The target is a bacterial glutathione peroxidase.

Target sequence: MTLRQKLIIFAYPLLHKFSQCVGNNSFLQSNIMAPESFYQLQATLNNEQVLDFSALKGKKVLIVNTASDCGYTPQYKGLQALHEKFKNSLTIIGFPSNEFGEQEKGSDAEIEHFCFVNYGVNFPLAKKSGVKKSTEQSKVYQWLTQEQKNGWNSKAPDWNFCKYLIDENGNLTHFFPSPVDPMDKELLEKL

Starting minibinder: NRDEIMKEMMRAFENAFRDFEEEENREYGIDFFDEEEEMDESLMRRFMRFLMRFMRDFAEYLRQ

Here is the predicted structure of the unmutated complex.
């Protein structure tokens, strides 16, 4: 862990607590059945294995676009805590992206090492890919951000650590923006 | 809106922290991207002063 990363980890709880004095978190939610099946998707993980989303049936899924060099990067700690606490009912998948401020420049192997060594992350991480609406957008993020596929949501990530919650039946139910910490009550209450 | 304020604060923090890193490198030769750099009490004291100053300044900005 670099000195920069250690200091960001130290500062984040103070900055987050300060921001909680300003007001309540916001998020989007819906209960629409997805027109296209979430379970027909797949993702290539950073170890080159393919995760078939049909294997995720019966659990909630939390999908998060991530970066290693962001002020929100300490949210990995909360994500790992959720992974441990809800391992029987929740799957978390991280999608590293360099599209926001070039804060994920490392190789897939370097990203995996960083996350494990610094935050103990052992939930799945995809290969670095596109999450913004573009021709490079991954199939998973096309589903998350196209209303005609998921049934209601067109909101794409506008920064690192945006979160999408899928229910046990494969329906997209929530979008949480970057400032919502994984351990904030607004997110916890939905798990 | 808290989400917009938090986004603005984090962006401002990242910019201010970059300036702090550059000054620390200039004055003390500290490389914040080196995994072998040591964190000593003097650096921590200067960082805490920076962080408290940042939060105070941002709180003042919000009051305007």

Structures and outcomes here are all computed: a prediction of the interface, rather than a bench assay, judges each variant.

The binder edits Lys7→Arg + Met10→Leu are expected to hurt badly. Arginine keeps the salt bridge to target Asp158 but lets go of target Pro179. Methionine spans target Leu15, Gly71 and Tyr72, whereas the shorter, branched leucine reaches only Tyr72. Lost packing is the likely cost, and the starting design remains the template, the best so far on which each variant is built.

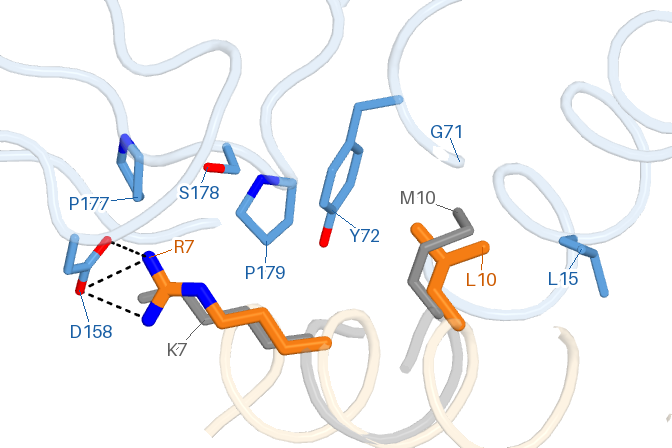
Lys7→Arg + Met10→Leu, with old side chains gray, new ones orange, and target residues including Leu15, Tyr72 and Asp158 blue. Each close-up shows one of several predicted models, with close polar atoms joined by dashes; the text follows the consensus of the predictions, so the two can differ.

With Lys7→Tyr + Met44→Val + Phe47→Ile + Leu51→Val, predicted affinity falls steeply. Tyrosine trades the salt bridge for contact with target Trp159. The smaller side chains on the binder's second helix withdraw from target Phe10, Ala11 and Leu15, probably leaving that hydrophobic face poorly covered.

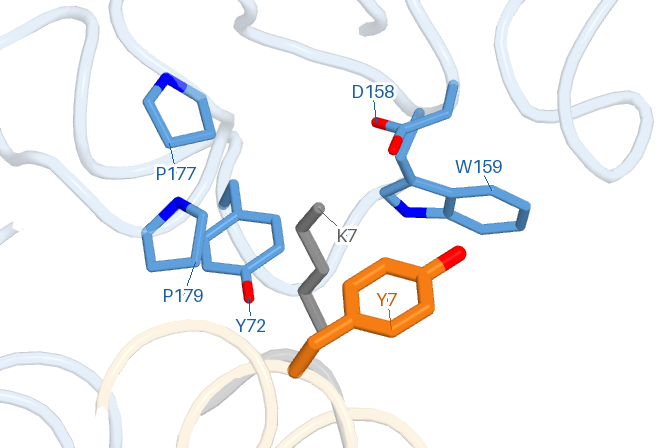
Lys7→Tyr near target Asp158, Trp159 and Pro179.

Glu21→Leu makes the modelled interaction stronger and enters the template. This first-helix position gives up a salt bridge with target Arg4 but still lies against it, perhaps because leucine suits the arginine's aliphatic stem. New contacts elsewhere may contribute: binder Arg11 meets target Trp159, and the backbone of binder Met6 hydrogen-bonds to target Tyr72.

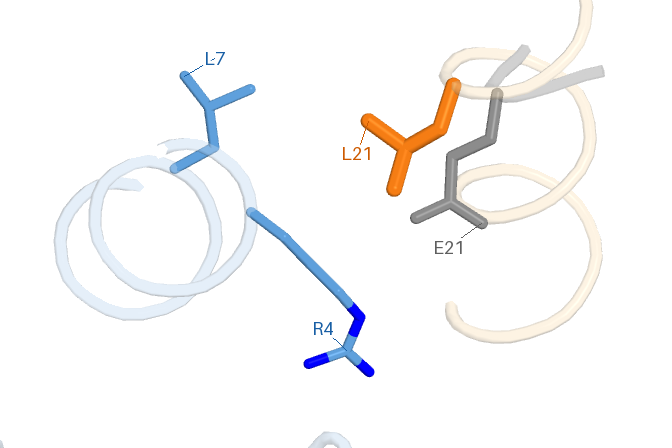
Glu21→Leu with target Arg4 and Leu7.

Arg11→Lys + Phe20→Ile + Leu51→Phe + Phe58→Glu is expected to hurt severely. In the template, Arg11 rests on target Trp159, and binder Leu51 fits among target Ala11, Leu14 and Leu15. A phenyl ring might crowd that spot, but the variant cannot be placed reliably on the target, so there are no new contacts to interpret.

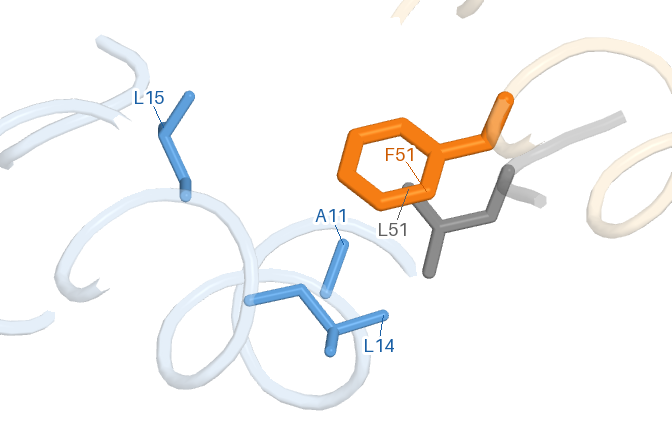
Leu51→Phe with target Ala11, Leu14 and Leu15.

Glu36→Asp leaves predicted affinity about where it is, and the template stands. Neither acid makes a lasting target contact from this position in the binder's loop.

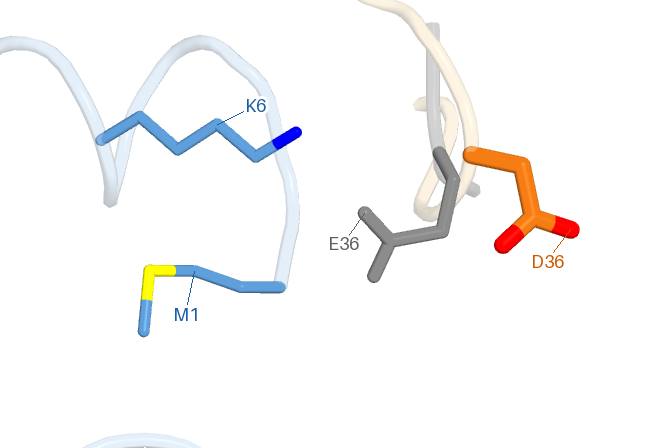
Glu36→Asp with target Met1 and Lys6.

Under Met6→Trp + Met39→Gly, the modelled interaction gets weaker. Tryptophan picks up target Leu15 and His16, but binder Met10 loses its own contact with that leucine. In the loop, glycine removes a side chain that lies across target Leu3, Lys6 and Leu7. Either loss could outweigh the added aromatic surface.

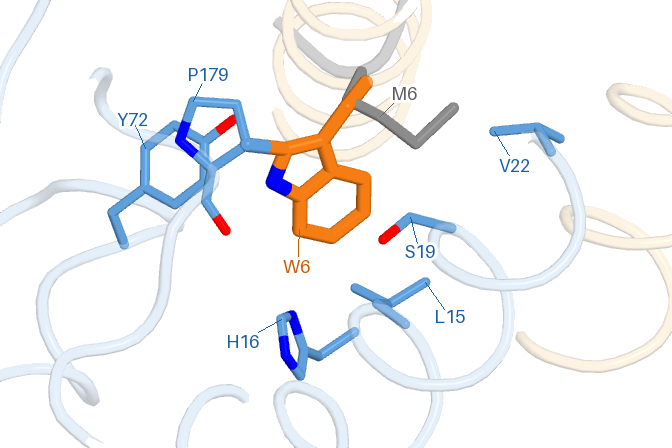
Met6→Trp among target Leu15, His16, Ser19 and Tyr72.

Arg2→Ile + Glu14→Ser + Leu43→Val + Phe54→Arg lowers predicted affinity. Isoleucine cannot reproduce the arginine's hydrogen bonds to target Ser19, Gly23 and Asn25. Serine still bonds to target Gln103 but no longer to the backbone of target Gly71, and binder position 54 leaves target Leu15. Polar and hydrophobic contacts go together, so the blame cannot be divided.

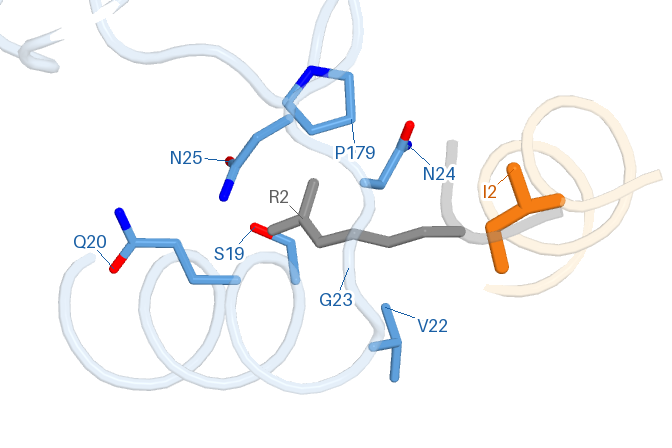
Arg2→Ile beside target Ser19, Gly23, Asn24 and Asn25.

The combination Arg2→Leu + Phe13→Leu + Phe17→His + Leu51→Tyr is expected to hurt. Binder position 2 again loses its hydrogen bonds. Where the phenylalanines sit firmly, the new leucine only grazes target Leu15, and the histidine only grazes target Arg4, Leu7 and Ile8. The tyrosine also slips off target Leu15, suggesting a generally looser hydrophobic fit.

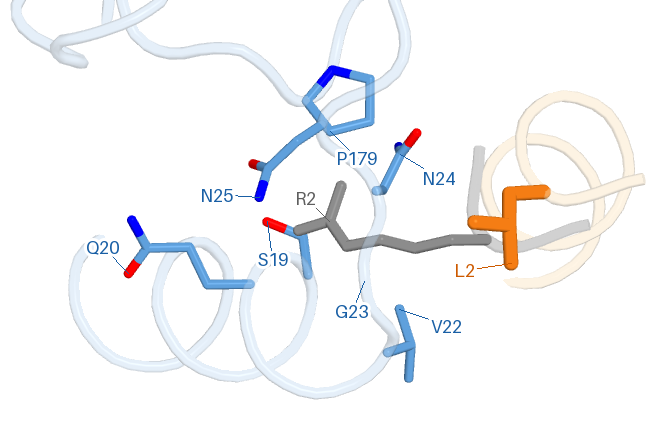
Arg2→Leu with target Ser19, Gly23, Asn24 and Asn25.

For Glu14→Asp + Ile30→Val, predicted affinity falls. Aspartate preserves the hydrogen bonds to target Gly71 and Gln103 but, a methylene shorter, stops packing against target Cys70 and Gly71. Binder position 30 merely brushes target Leu3 either way, so the shortened acid is the likelier cause.

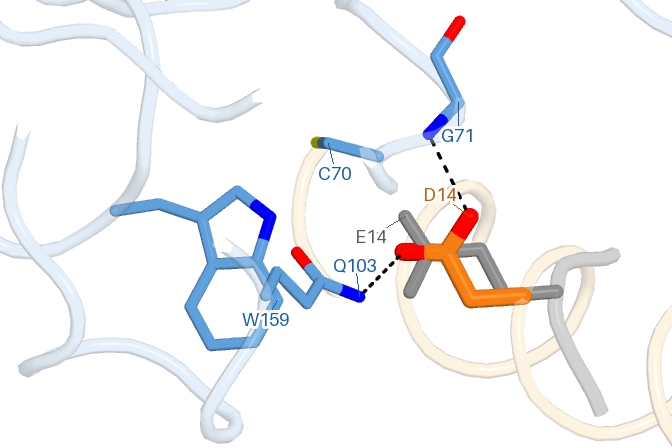
Glu14→Asp near target Cys70, Gly71 and Gln103.

Glu38→Leu makes little difference to the modelled interaction and is not kept. Both side chains just skim target Leu3 from the loop, apparently too peripherally for hydrophobicity to matter.

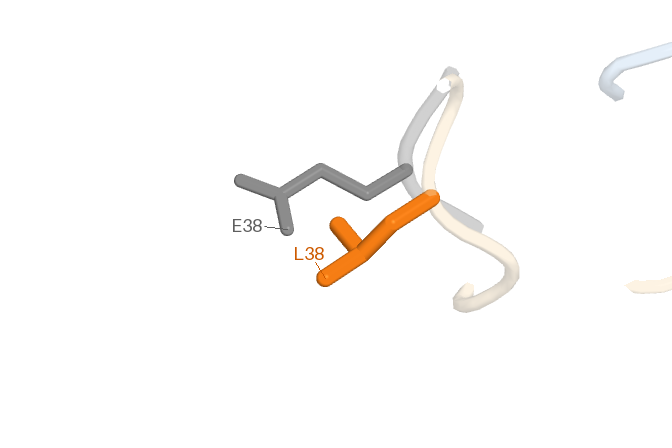
Glu38→Leu, with no target residue near enough to draw.

With Met10→His + Met48→Asn, the modelled interaction gets much weaker. Histidine keeps target Tyr72 and gains a hydrogen bond to target Trp159, but abandons target Leu15 and Gly71, just as leucine does here. Asparagine still meets target Phe10, though a polar amide is presumably a poorer partner for that ring.

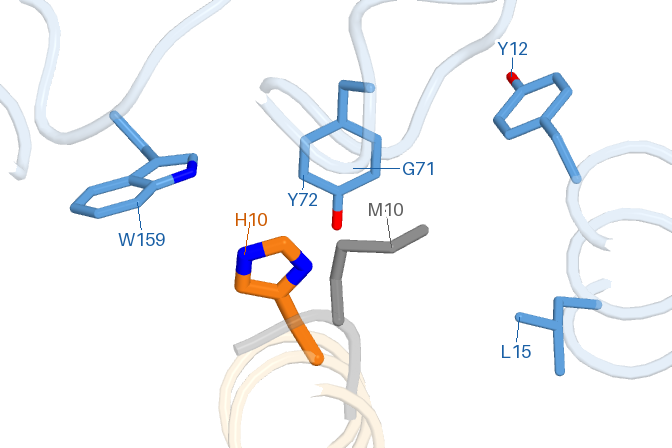
Met10→His among target Leu15, Gly71, Tyr72 and Trp159.

Asp3→Tyr + Phe32→Pro is expected to help, and both edits carry forward. Tyrosine stays against target Pro177 and adds a hydrogen bond to target Asp158. Proline gives up the phenylalanine's packing on target Leu3, Arg4 and Leu7, yet the loop now bonds backbone to backbone with target Leu3 as well as Arg4. Its rigid ring may favor that pairing, although neither edit is tested alone.

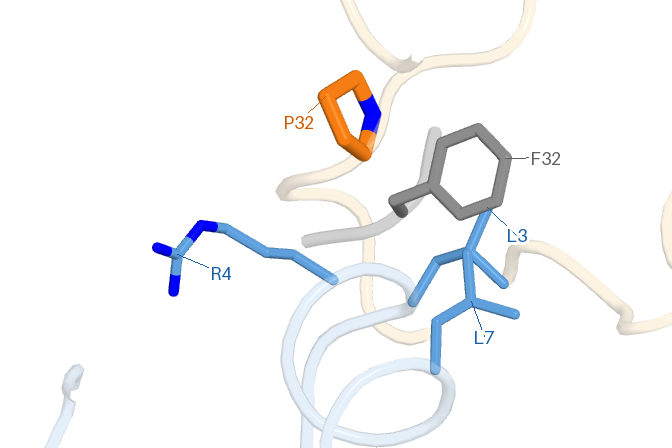
Phe32→Pro beside target Leu3, Arg4 and Leu7.

After Phe33→Tyr, predicted affinity holds level, so the template keeps phenylalanine. Either ring leans on target Arg4 from the loop, and the hydroxyl finds no target partner.

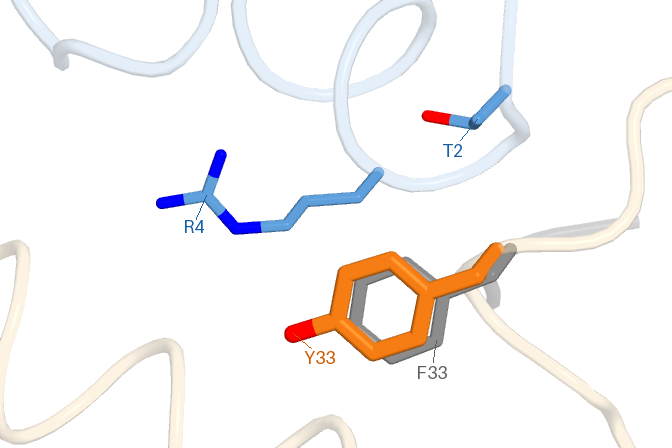
Phe33→Tyr with target Thr2 and Arg4.

With Tyr3→Glu + Met6→Gly + Lys7→Leu + Met55→Phe, predicted affinity rises, giving a new template. Binder positions 3 and 7 surrender their polar links to target Asp158, and the leucine settles on target Trp159. Glycine sheds methionine's packing but restores the backbone hydrogen bond to target Tyr72. On the second helix, phenylalanine covers target Leu14, Leu15 and Phe18, where methionine reaches only Phe18. The new hydrophobic contacts plausibly repay the losses, but no single edit can be credited.

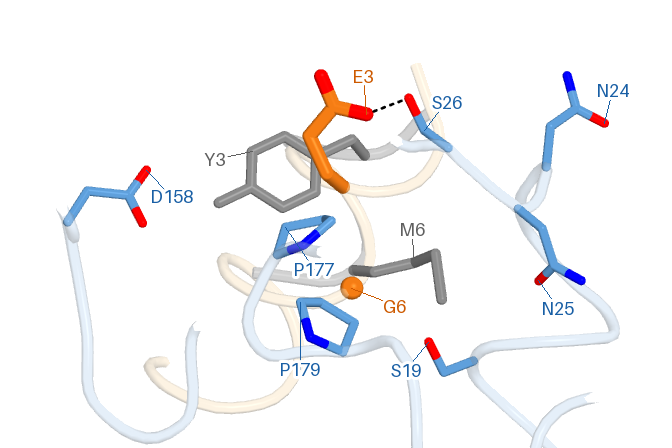
Met6→Gly + Tyr3→Glu near target Ser19, Asn24, Asp158 and Pro179.

Glu3→Val + Arg11→Met leaves the modelled interaction essentially unchanged and is not adopted. Valine gains contact with target Pro177, while methionine stays on target Trp159 without the arginine's hydrogen bond to the backbone of target Asp158. The effects may cancel, or both may be small.

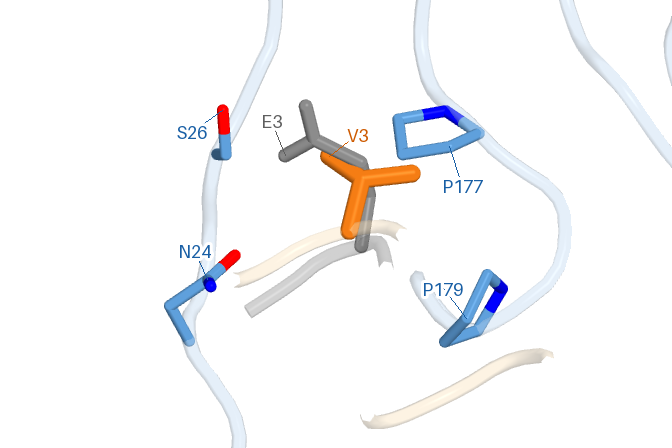
Glu3→Val with target Asn24, Ser26, Pro177 and Pro179.

The best design, predicted to bind far better than the start, carries Asp3→Glu + Met6→Gly + Lys7→Leu + Glu21→Leu + Phe32→Pro + Met55→Phe.

Final sequence: NREEIGLEMMRAFENAFRDFLEEENREYGIDPFDEEEEMDESLMRRFMRFLMRFFRDFAEYLRQ

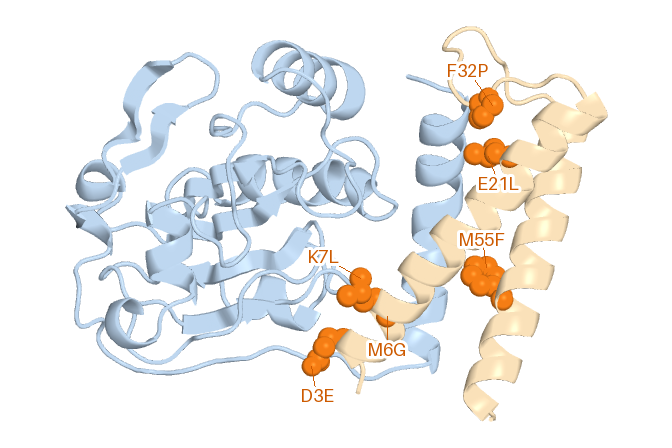
The whole final complex, with the target pale blue, the binder pale orange and side chains that differ from the start as orange spheres.

The predictions favor broad hydrophobic cover of the target's helical stretch from Leu3 to Val22. The binder supplies it through Phe13, Phe17 and Leu21 on its first helix, Met39 in the loop, and Met44, Phe47, Met48, Leu51 and Phe55 on its second helix. Against the target's loops, they favor a long, flexible Met10 bridging target Leu15 and Tyr72, a full-length Glu14 reaching target Gly71 and Gln103, and aliphatic surface at binder positions 7 and 11 against target Trp159. Binder Gly6 and Pro32 contribute through backbone hydrogen bonds.

Salt bridges to target Arg4 and Asp158 appear dispensable, and binder positions 33, 36 and 38 tolerate the edits tried. What to avoid is inferred from combined edits, so it is less certain for any one position: smaller or more polar side chains on the hydrophobic face, replacements for binder Met10 or Leu51, and anything shorter than glutamate at binder position 14.